A binder for this site had to cover a greasy patch of aliphatic and aromatic side chains while also satisfying the amides, carboxylates and exposed backbone around it. The target was a DUF2283 domain-containing protein from Spirosoma, possibly a single domain of it, and the binder was a nanobody. All structures and binding changes here came from computation, and none was observed in an experiment.

Target sequence: MIKIHYDDKYEYYLSYFEGIPVKILRDRKTGEILFDAGSVAECLGYESTQAMMSDDQVLDTINQHTQETGTTPLRRI

Starting nanobody: QVQLVETGGGLVQAGGSLRLSCATSGFTSIGYSTGWYRQAPGKERELVASIIFVIGTNYADSVKGRFTISRDNAKNTISLEMNSLKPDDTAVYYCNIKTGRGGRYNNWGQGTQVTVSS

Numbering runs sequentially along each chain, with no antibody scheme. At the start, binder Ile52, Phe53, Val54 and Ile55 in CDR2 lay against the target's nonpolar patch, and Asn58 and Tyr59 met target Gln64. In CDR1, Ile30 and Tyr32 hydrogen-bonded to target Glu18 and Tyr46, respectively, while CDR3 touched target Leu44 and Gly45. Each round mutated the parent, meaning the best design so far.

In round 1, predicted affinity fell after Val54Glu in CDR2 with Gly102Leu and Gly103Ile in CDR3. The variant could not be placed reliably, so its contacts were unknown. Binder Val54 had rested on target Phe35 and Val40, where a carboxylate would probably shed water without finding a partner. Replacing both glycines may also have constrained CDR3, though Gly103 had made no lasting contact.

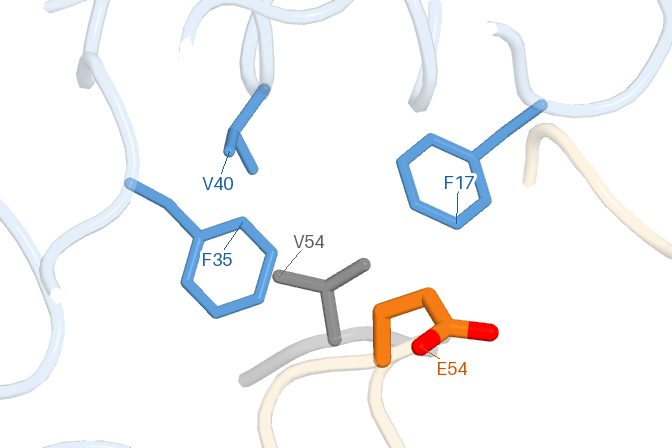
Val54Glu beside target Phe17, Phe35 and Val40, with the old side chain gray, the new one orange and target residues blue. Each close-up shows one of several predicted models, with close polar atoms joined by dashes; only those that persist from model to model count as bonds in the text.

Round 2 tested Gly102Ser alone, which was computed to be about equivalent to the parent. The glycine's backbone had hydrogen-bonded to the backbone of target Leu44. Serine lost that bond but touched target Tyr46, apparently an even trade.

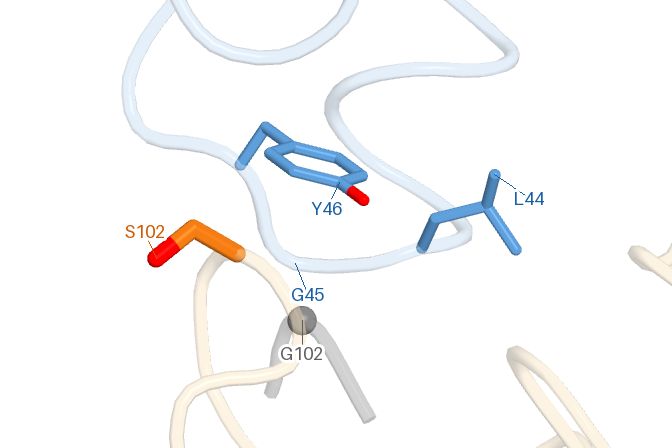
Gly102Ser with target Leu44, Gly45 and Tyr46.

Introducing Gly31Val, Ile55Arg and Tyr59Asn in round 3 was predicted to lower binding sharply, and no dependable pose emerged. Binder Ile55 had nestled among target Val40, Leu44, Val58, Thr61 and Ile62, an unpromising place to bury a long, charged side chain. That made arginine the likeliest cause, since Gly31 had no stable contact and Tyr59 had bonded through its backbone, but the mutations were not separated.

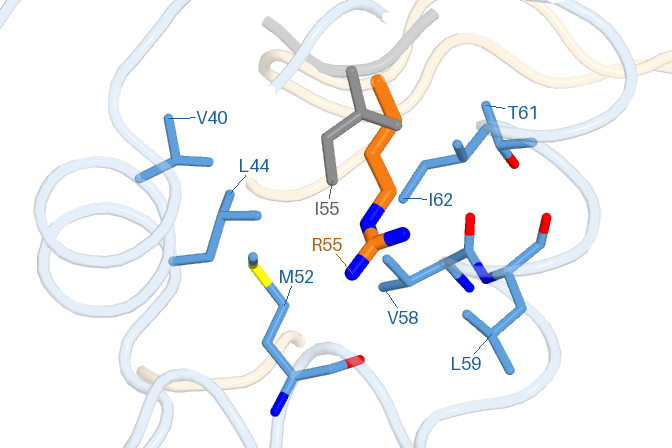
Ile55Arg, overlaid on the parent's pose, with target Val40, Leu44, Val58, Thr61 and Ile62.

In round 4, modelled affinity was reduced after Thr57Leu, Asn58Thr and Gly102Thr, and the binding mode was uncertain. Binder Thr57 had only grazed the target, but Asn58 had lain against target Thr61 and hydrogen-bonded to Gln64. Threonine may have been too short to keep that bond, and a branched residue at 102 may have disturbed the backbone pairing with target Leu44.

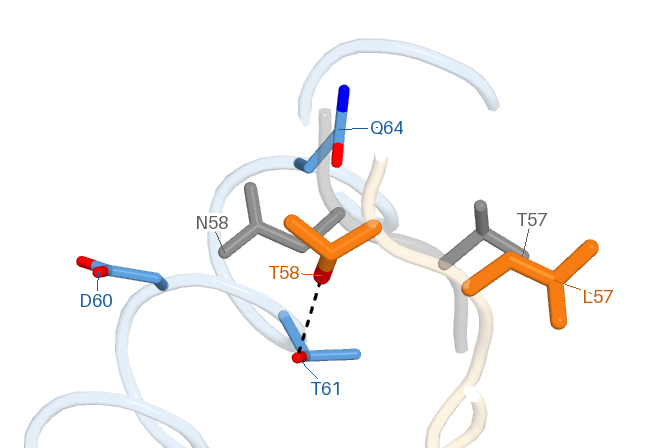
Asn58Thr and Thr57Leu with target Asp60, Thr61 and Gln64.

Round 5 tested Gly102Lys, which was computed to be far better than the parent. Binder Lys102 kept the backbone bond to target Leu44, leaned on Tyr46 and added a hydrogen bond from its backbone to Gln57. Binder Ile55 also reached target Met52. Lysine's methylene chain can lie along an aromatic ring while its charge stays in water, and holding both the Leu44 and Tyr46 contacts, where glycine and serine each held only one, plausibly explained the gain. This design became the parent.

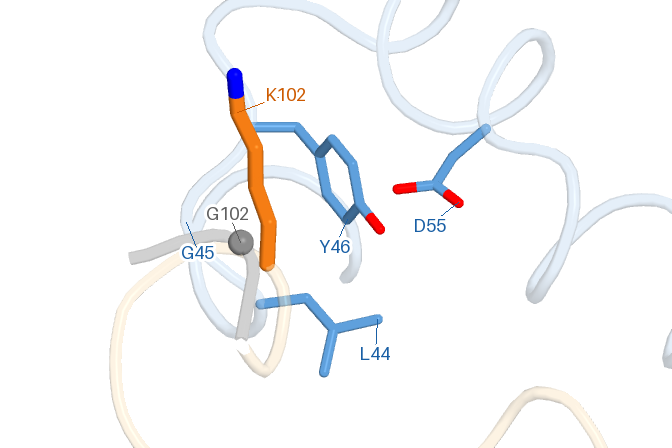
Gly102Lys with target Leu44, Gly45, Tyr46 and Asp55.

Introducing Ile30Ser, Val54Gly and Lys102Gly in round 6 was expected to weaken binding greatly, and the complex could not be modelled with confidence. Each mutation removed carbon from a contact: binder Ile30 had touched target Phe17, Val54 had covered Phe35 and Val40, and Lys102 had lain along Tyr46. Reversing the previous gain probably contributed, though its share was unknown.

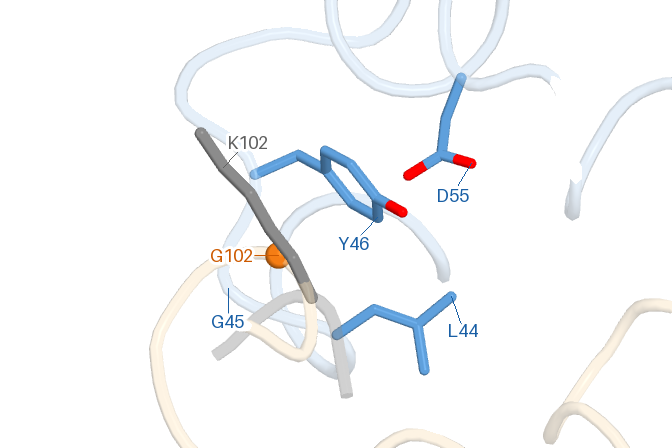
Lys102Gly with target Leu44, Gly45, Tyr46 and Asp55.

In round 7, predicted affinity improved after Ile55Val, Asn58Arg and Tyr59Arg, all in CDR2. Binder Arg58 gave up the hydrogen bond to target Gln64, but stretched along Gln57, Thr61 and Gln64 and formed a salt bridge with Asp60. Arg59 kept the backbone bond to Gln64 and paired with target Glu68. The smaller Val55 still met target Val58, Thr61 and Ile62 but lost Leu44, Met52 and Leu74, while binder Ile52 gained Val58. Matching the acidic helix face may have outweighed the lost packing, although no mutation was isolated. All three were carried forward.

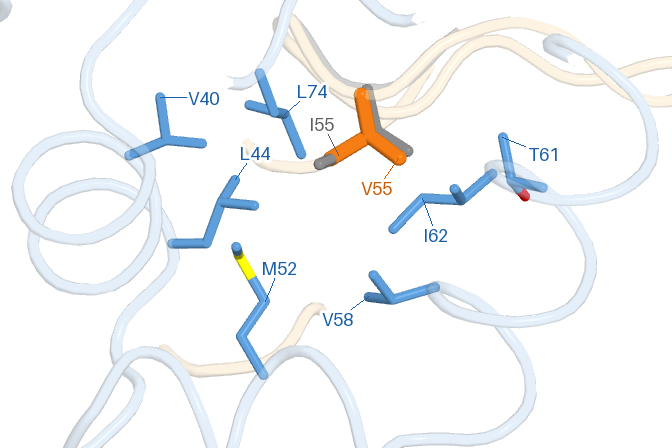
Ile55Val with target Val40, Leu44, Met52, Val58, Thr61, Ile62 and Leu74.

Round 8 tested Thr57Ala, which was modelled as roughly equal to the parent and was not adopted. Binder residue 57 hydrogen-bonded to target His65 through its backbone, which alanine did too. Binder Lys102 lost its bond to target Gln57 at no evident cost, suggesting that this bond mattered little.

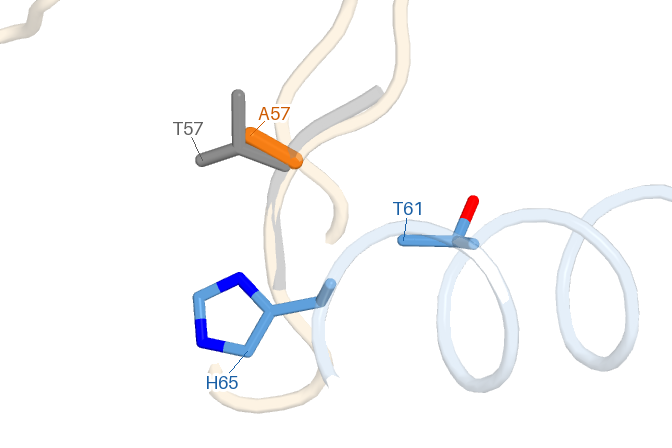
Thr57Ala with target Thr61 and His65.

Introducing Ile30Gly, Arg58Asn and Lys102Gly in round 9 was predicted to lower binding steeply and left no trustworthy pose. Binder Ile30 had lain against target Phe17 and Glu18, and Arg58 had paired with Asp60. In this parent, Lys102 also formed a salt bridge with target Glu47. Removing side chains from contacts in all three loops probably left too little to hold the nanobody in place.

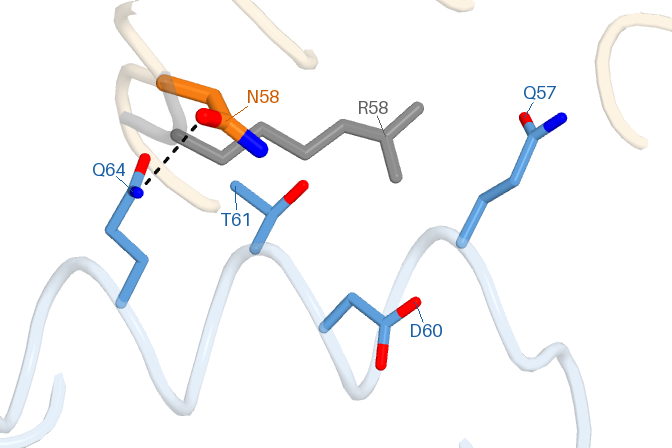
Arg58Asn with target Gln57, Asp60, Thr61 and Gln64.

In round 10, computed affinity was essentially unchanged after Arg58Lys, so arginine stayed. Binder Lys58 kept the salt bridge with target Asp60 and the contacts with Thr61 and Gln64, losing only Gln57. A long, positive side chain seemed sufficient here, with or without a guanidinium group.

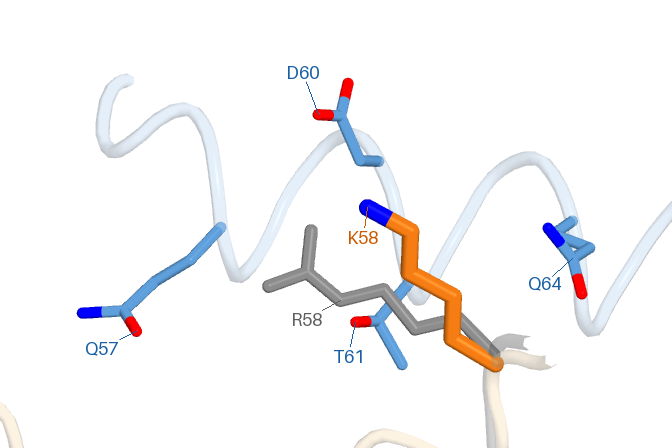
Arg58Lys with target Gln57, Asp60, Thr61 and Gln64.

Round 11 combined Gly31Tyr, Gly56Gln and Arg59Asn, and was predicted to be far worse than the parent, with no reliable placement. Binder Gly31 had skimmed target Glu18, and Gly56 had skimmed Thr61 and His65. Such glycines may leave little room for a side chain or allow turns that other residues resist. Asparagine at 59 also could not preserve the salt bridge to target Glu68.

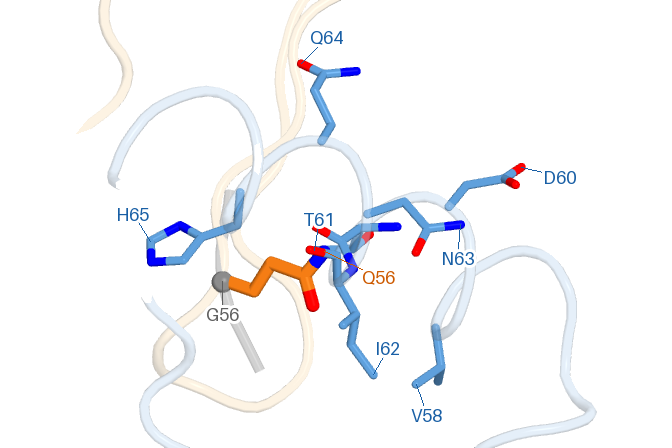
Gly56Gln, overlaid on the parent's pose, with target Val58, Thr61, Ile62, Gln64 and His65.

Introducing Val54Leu, Val55Ile and Thr57Ala in round 12 was predicted to raise binding. Binder Leu54 kept target Phe35 and Val40 and extended to Phe17, Val22 and Cys43. The restored Ile55 added target Val40, Leu44 and Leu74 to valine's contacts, and binder Ile52 and Arg58 picked up packing with target Leu44 and Asp60, respectively. Ala57 no longer bonded to target His65, nor Lys102 to Gln57. Since Thr57Ala alone had been neutral in this parent, the gain probably came from fuller nonpolar packing at 54, 55 or both. This variant became the parent.

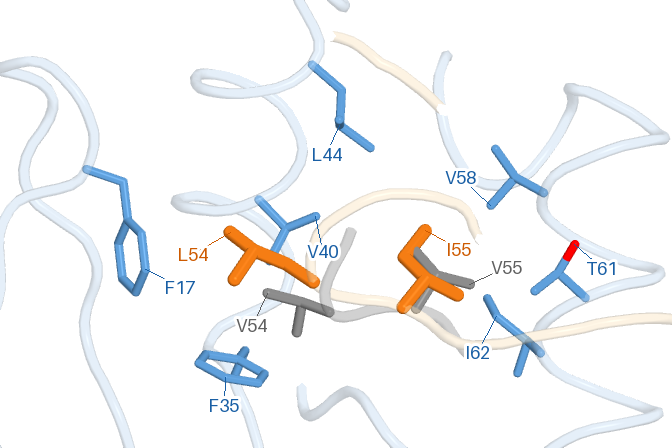
Val54Leu and Val55Ile with target Phe17, Phe35, Val40, Leu44, Val58, Thr61 and Ile62.

In round 13, expected affinity stayed about the same after Arg101Lys in CDR3. Binder Arg101 had rested on target Gly45 and hydrogen-bonded to its backbone. Lysine kept the contact without the bond, which may have been worth little because water competes for exposed backbone groups.

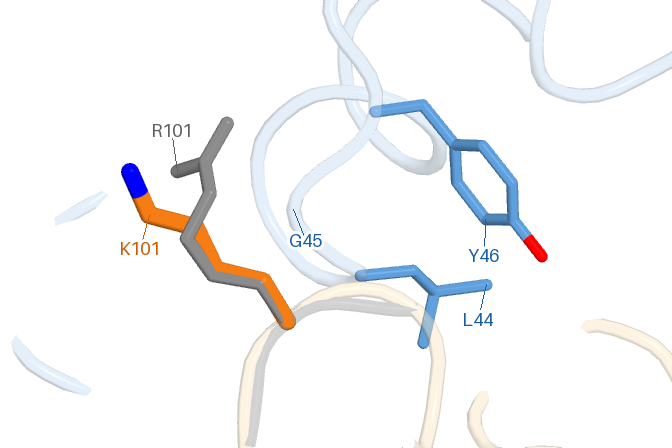
Arg101Lys with target Leu44, Gly45 and Tyr46.

Round 14 tested Arg101His, which was computed to be on a par with the parent. Histidine also lay on target Gly45 without the hydrogen bond. As it is shorter and mostly neutral, neither arginine's reach nor its charge appeared necessary. The parent kept Arg101.

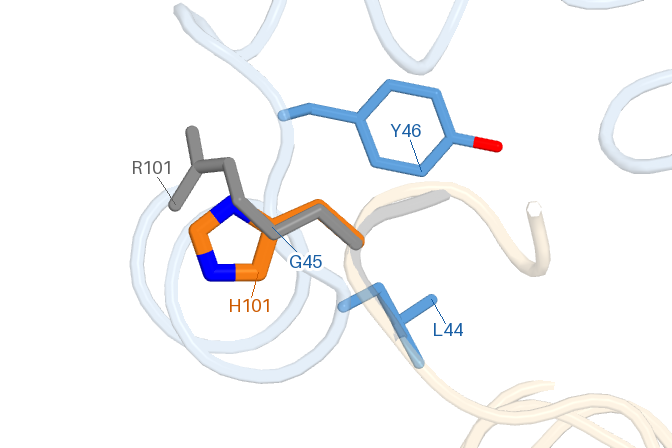
Arg101His with target Leu44, Gly45 and Tyr46.

Introducing Tyr32Leu, Arg59Lys and Gly100Glu in round 15 was predicted to lower binding substantially. Binder Leu32 still touched target Leu44 and Tyr46 but, lacking a hydroxyl, lost the hydrogen bonds to Tyr46 and Gln57. Lys59 kept its backbone bond to target Gln64 but missed Glu68, and Glu100 only brushed Leu44 and Gly45. Binder Lys102 also lost target Leu44 and Tyr46, and Ile55 lost Leu44. The damage was spread over all three loops and could not be assigned to one mutation.

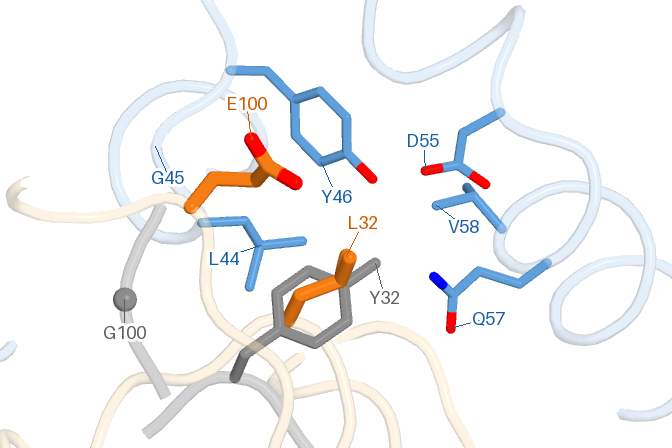
Tyr32Leu and Gly100Glu with target Leu44, Gly45, Tyr46, Asp55, Gln57 and Val58.

In round 16, modelled affinity dropped markedly after Ile30Pro, Leu54Tyr and Lys98Asp. Binder Pro30, which has no backbone NH, lost the hydrogen bond to target Glu18 while touching it and Phe17. Tyr54 retained most of leucine's contacts but lost target Val22, and Asp98 lost lysine's faint contact with Gln57. Binder Arg101 gained target Tyr46, but Phe53 left Leu44, and Lys102 left both Leu44 and Tyr46. A bulky ring in the pocket or a reversed charge in CDR3 could each have shifted the loops.

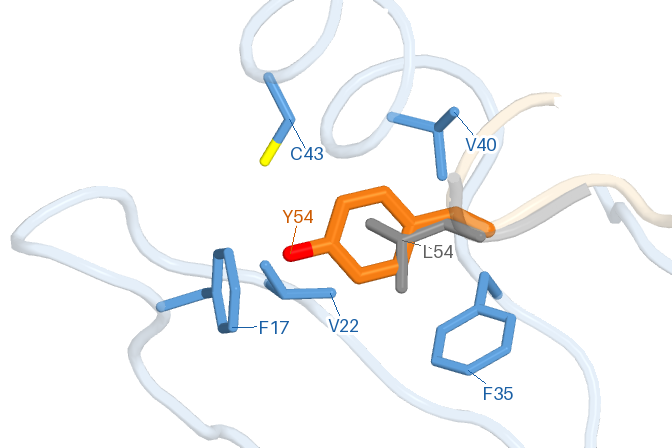
Leu54Tyr with target Phe17, Val22, Phe35, Val40 and Cys43.

Round 17 combined Ser29Asn, Gly56Leu and Arg59Asp, and was computed to be far worse than the parent, without a credible pose. Binder Ser29 had made only glancing contact with target Glu18. Leucine at 56 may have crowded target Thr61 and His65, and aspartate at 59 would have replaced the attraction to Glu68 with likely repulsion. The parent was kept.

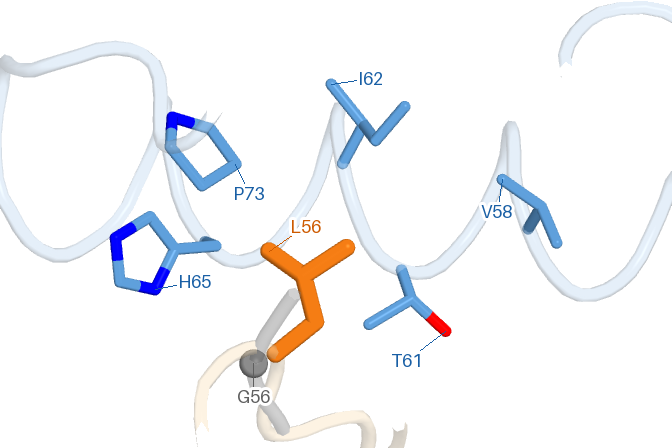
Gly56Leu, overlaid on the parent's pose, with target Val58, Thr61, Ile62, His65 and Pro73.

The best design overall came from round 12. It carried Val54Leu, Thr57Ala, Asn58Arg, Tyr59Arg and Gly102Lys, had a confidently modelled interface, and was predicted to bind far better than the starting nanobody.

Final nanobody: QVQLVETGGGLVQAGGSLRLSCATSGFTSIGYSTGWYRQAPGKERELVASIIFLIGARRADSVKGRFTISRDNAKNTISLEMNSLKPDDTAVYYCNIKTGRKGRYNNWGQGTQVTVSS

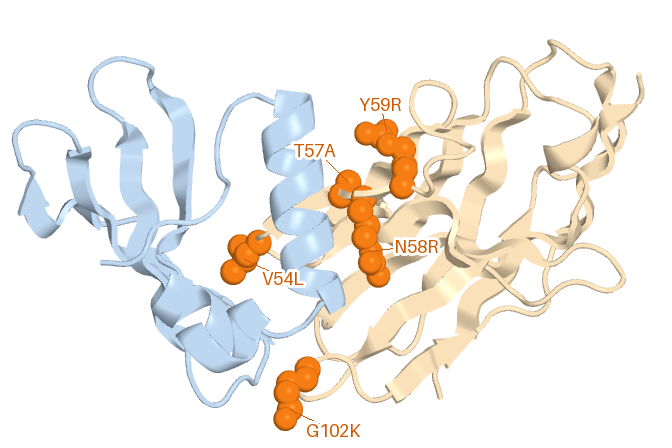
The whole final complex, with the target pale blue, the binder pale orange and side chains that differ from the start as orange spheres.

The predictions favored a nonpolar center at binder positions 52 to 55, with leucine at 54 reaching target Phe17, Val22 and Phe35 and isoleucine at 55 among Val40, Leu44 and Ile62. Beside it they favored positive side chains: arginine or lysine at 58 for target Asp60, and arginine at 59 for Glu68. The clearest single gain was lysine at 102, lying along target Tyr46 with its backbone bonded to Leu44. Binder Tyr32 and Ile30 supplied hydrogen bonds in CDR1, while positions 57 and 101 tolerated the replacements tested alone.

The changes to avoid were less certain, because every predicted loss involved several mutations. The predictions disfavored designs that put charge at 54 or 55, glycine or tyrosine at 54, or bulk in place of Gly31 or Gly56. They also disfavored those that added acidic residues, replaced Ile30 or Tyr32, or gave up Arg59 or Lys102.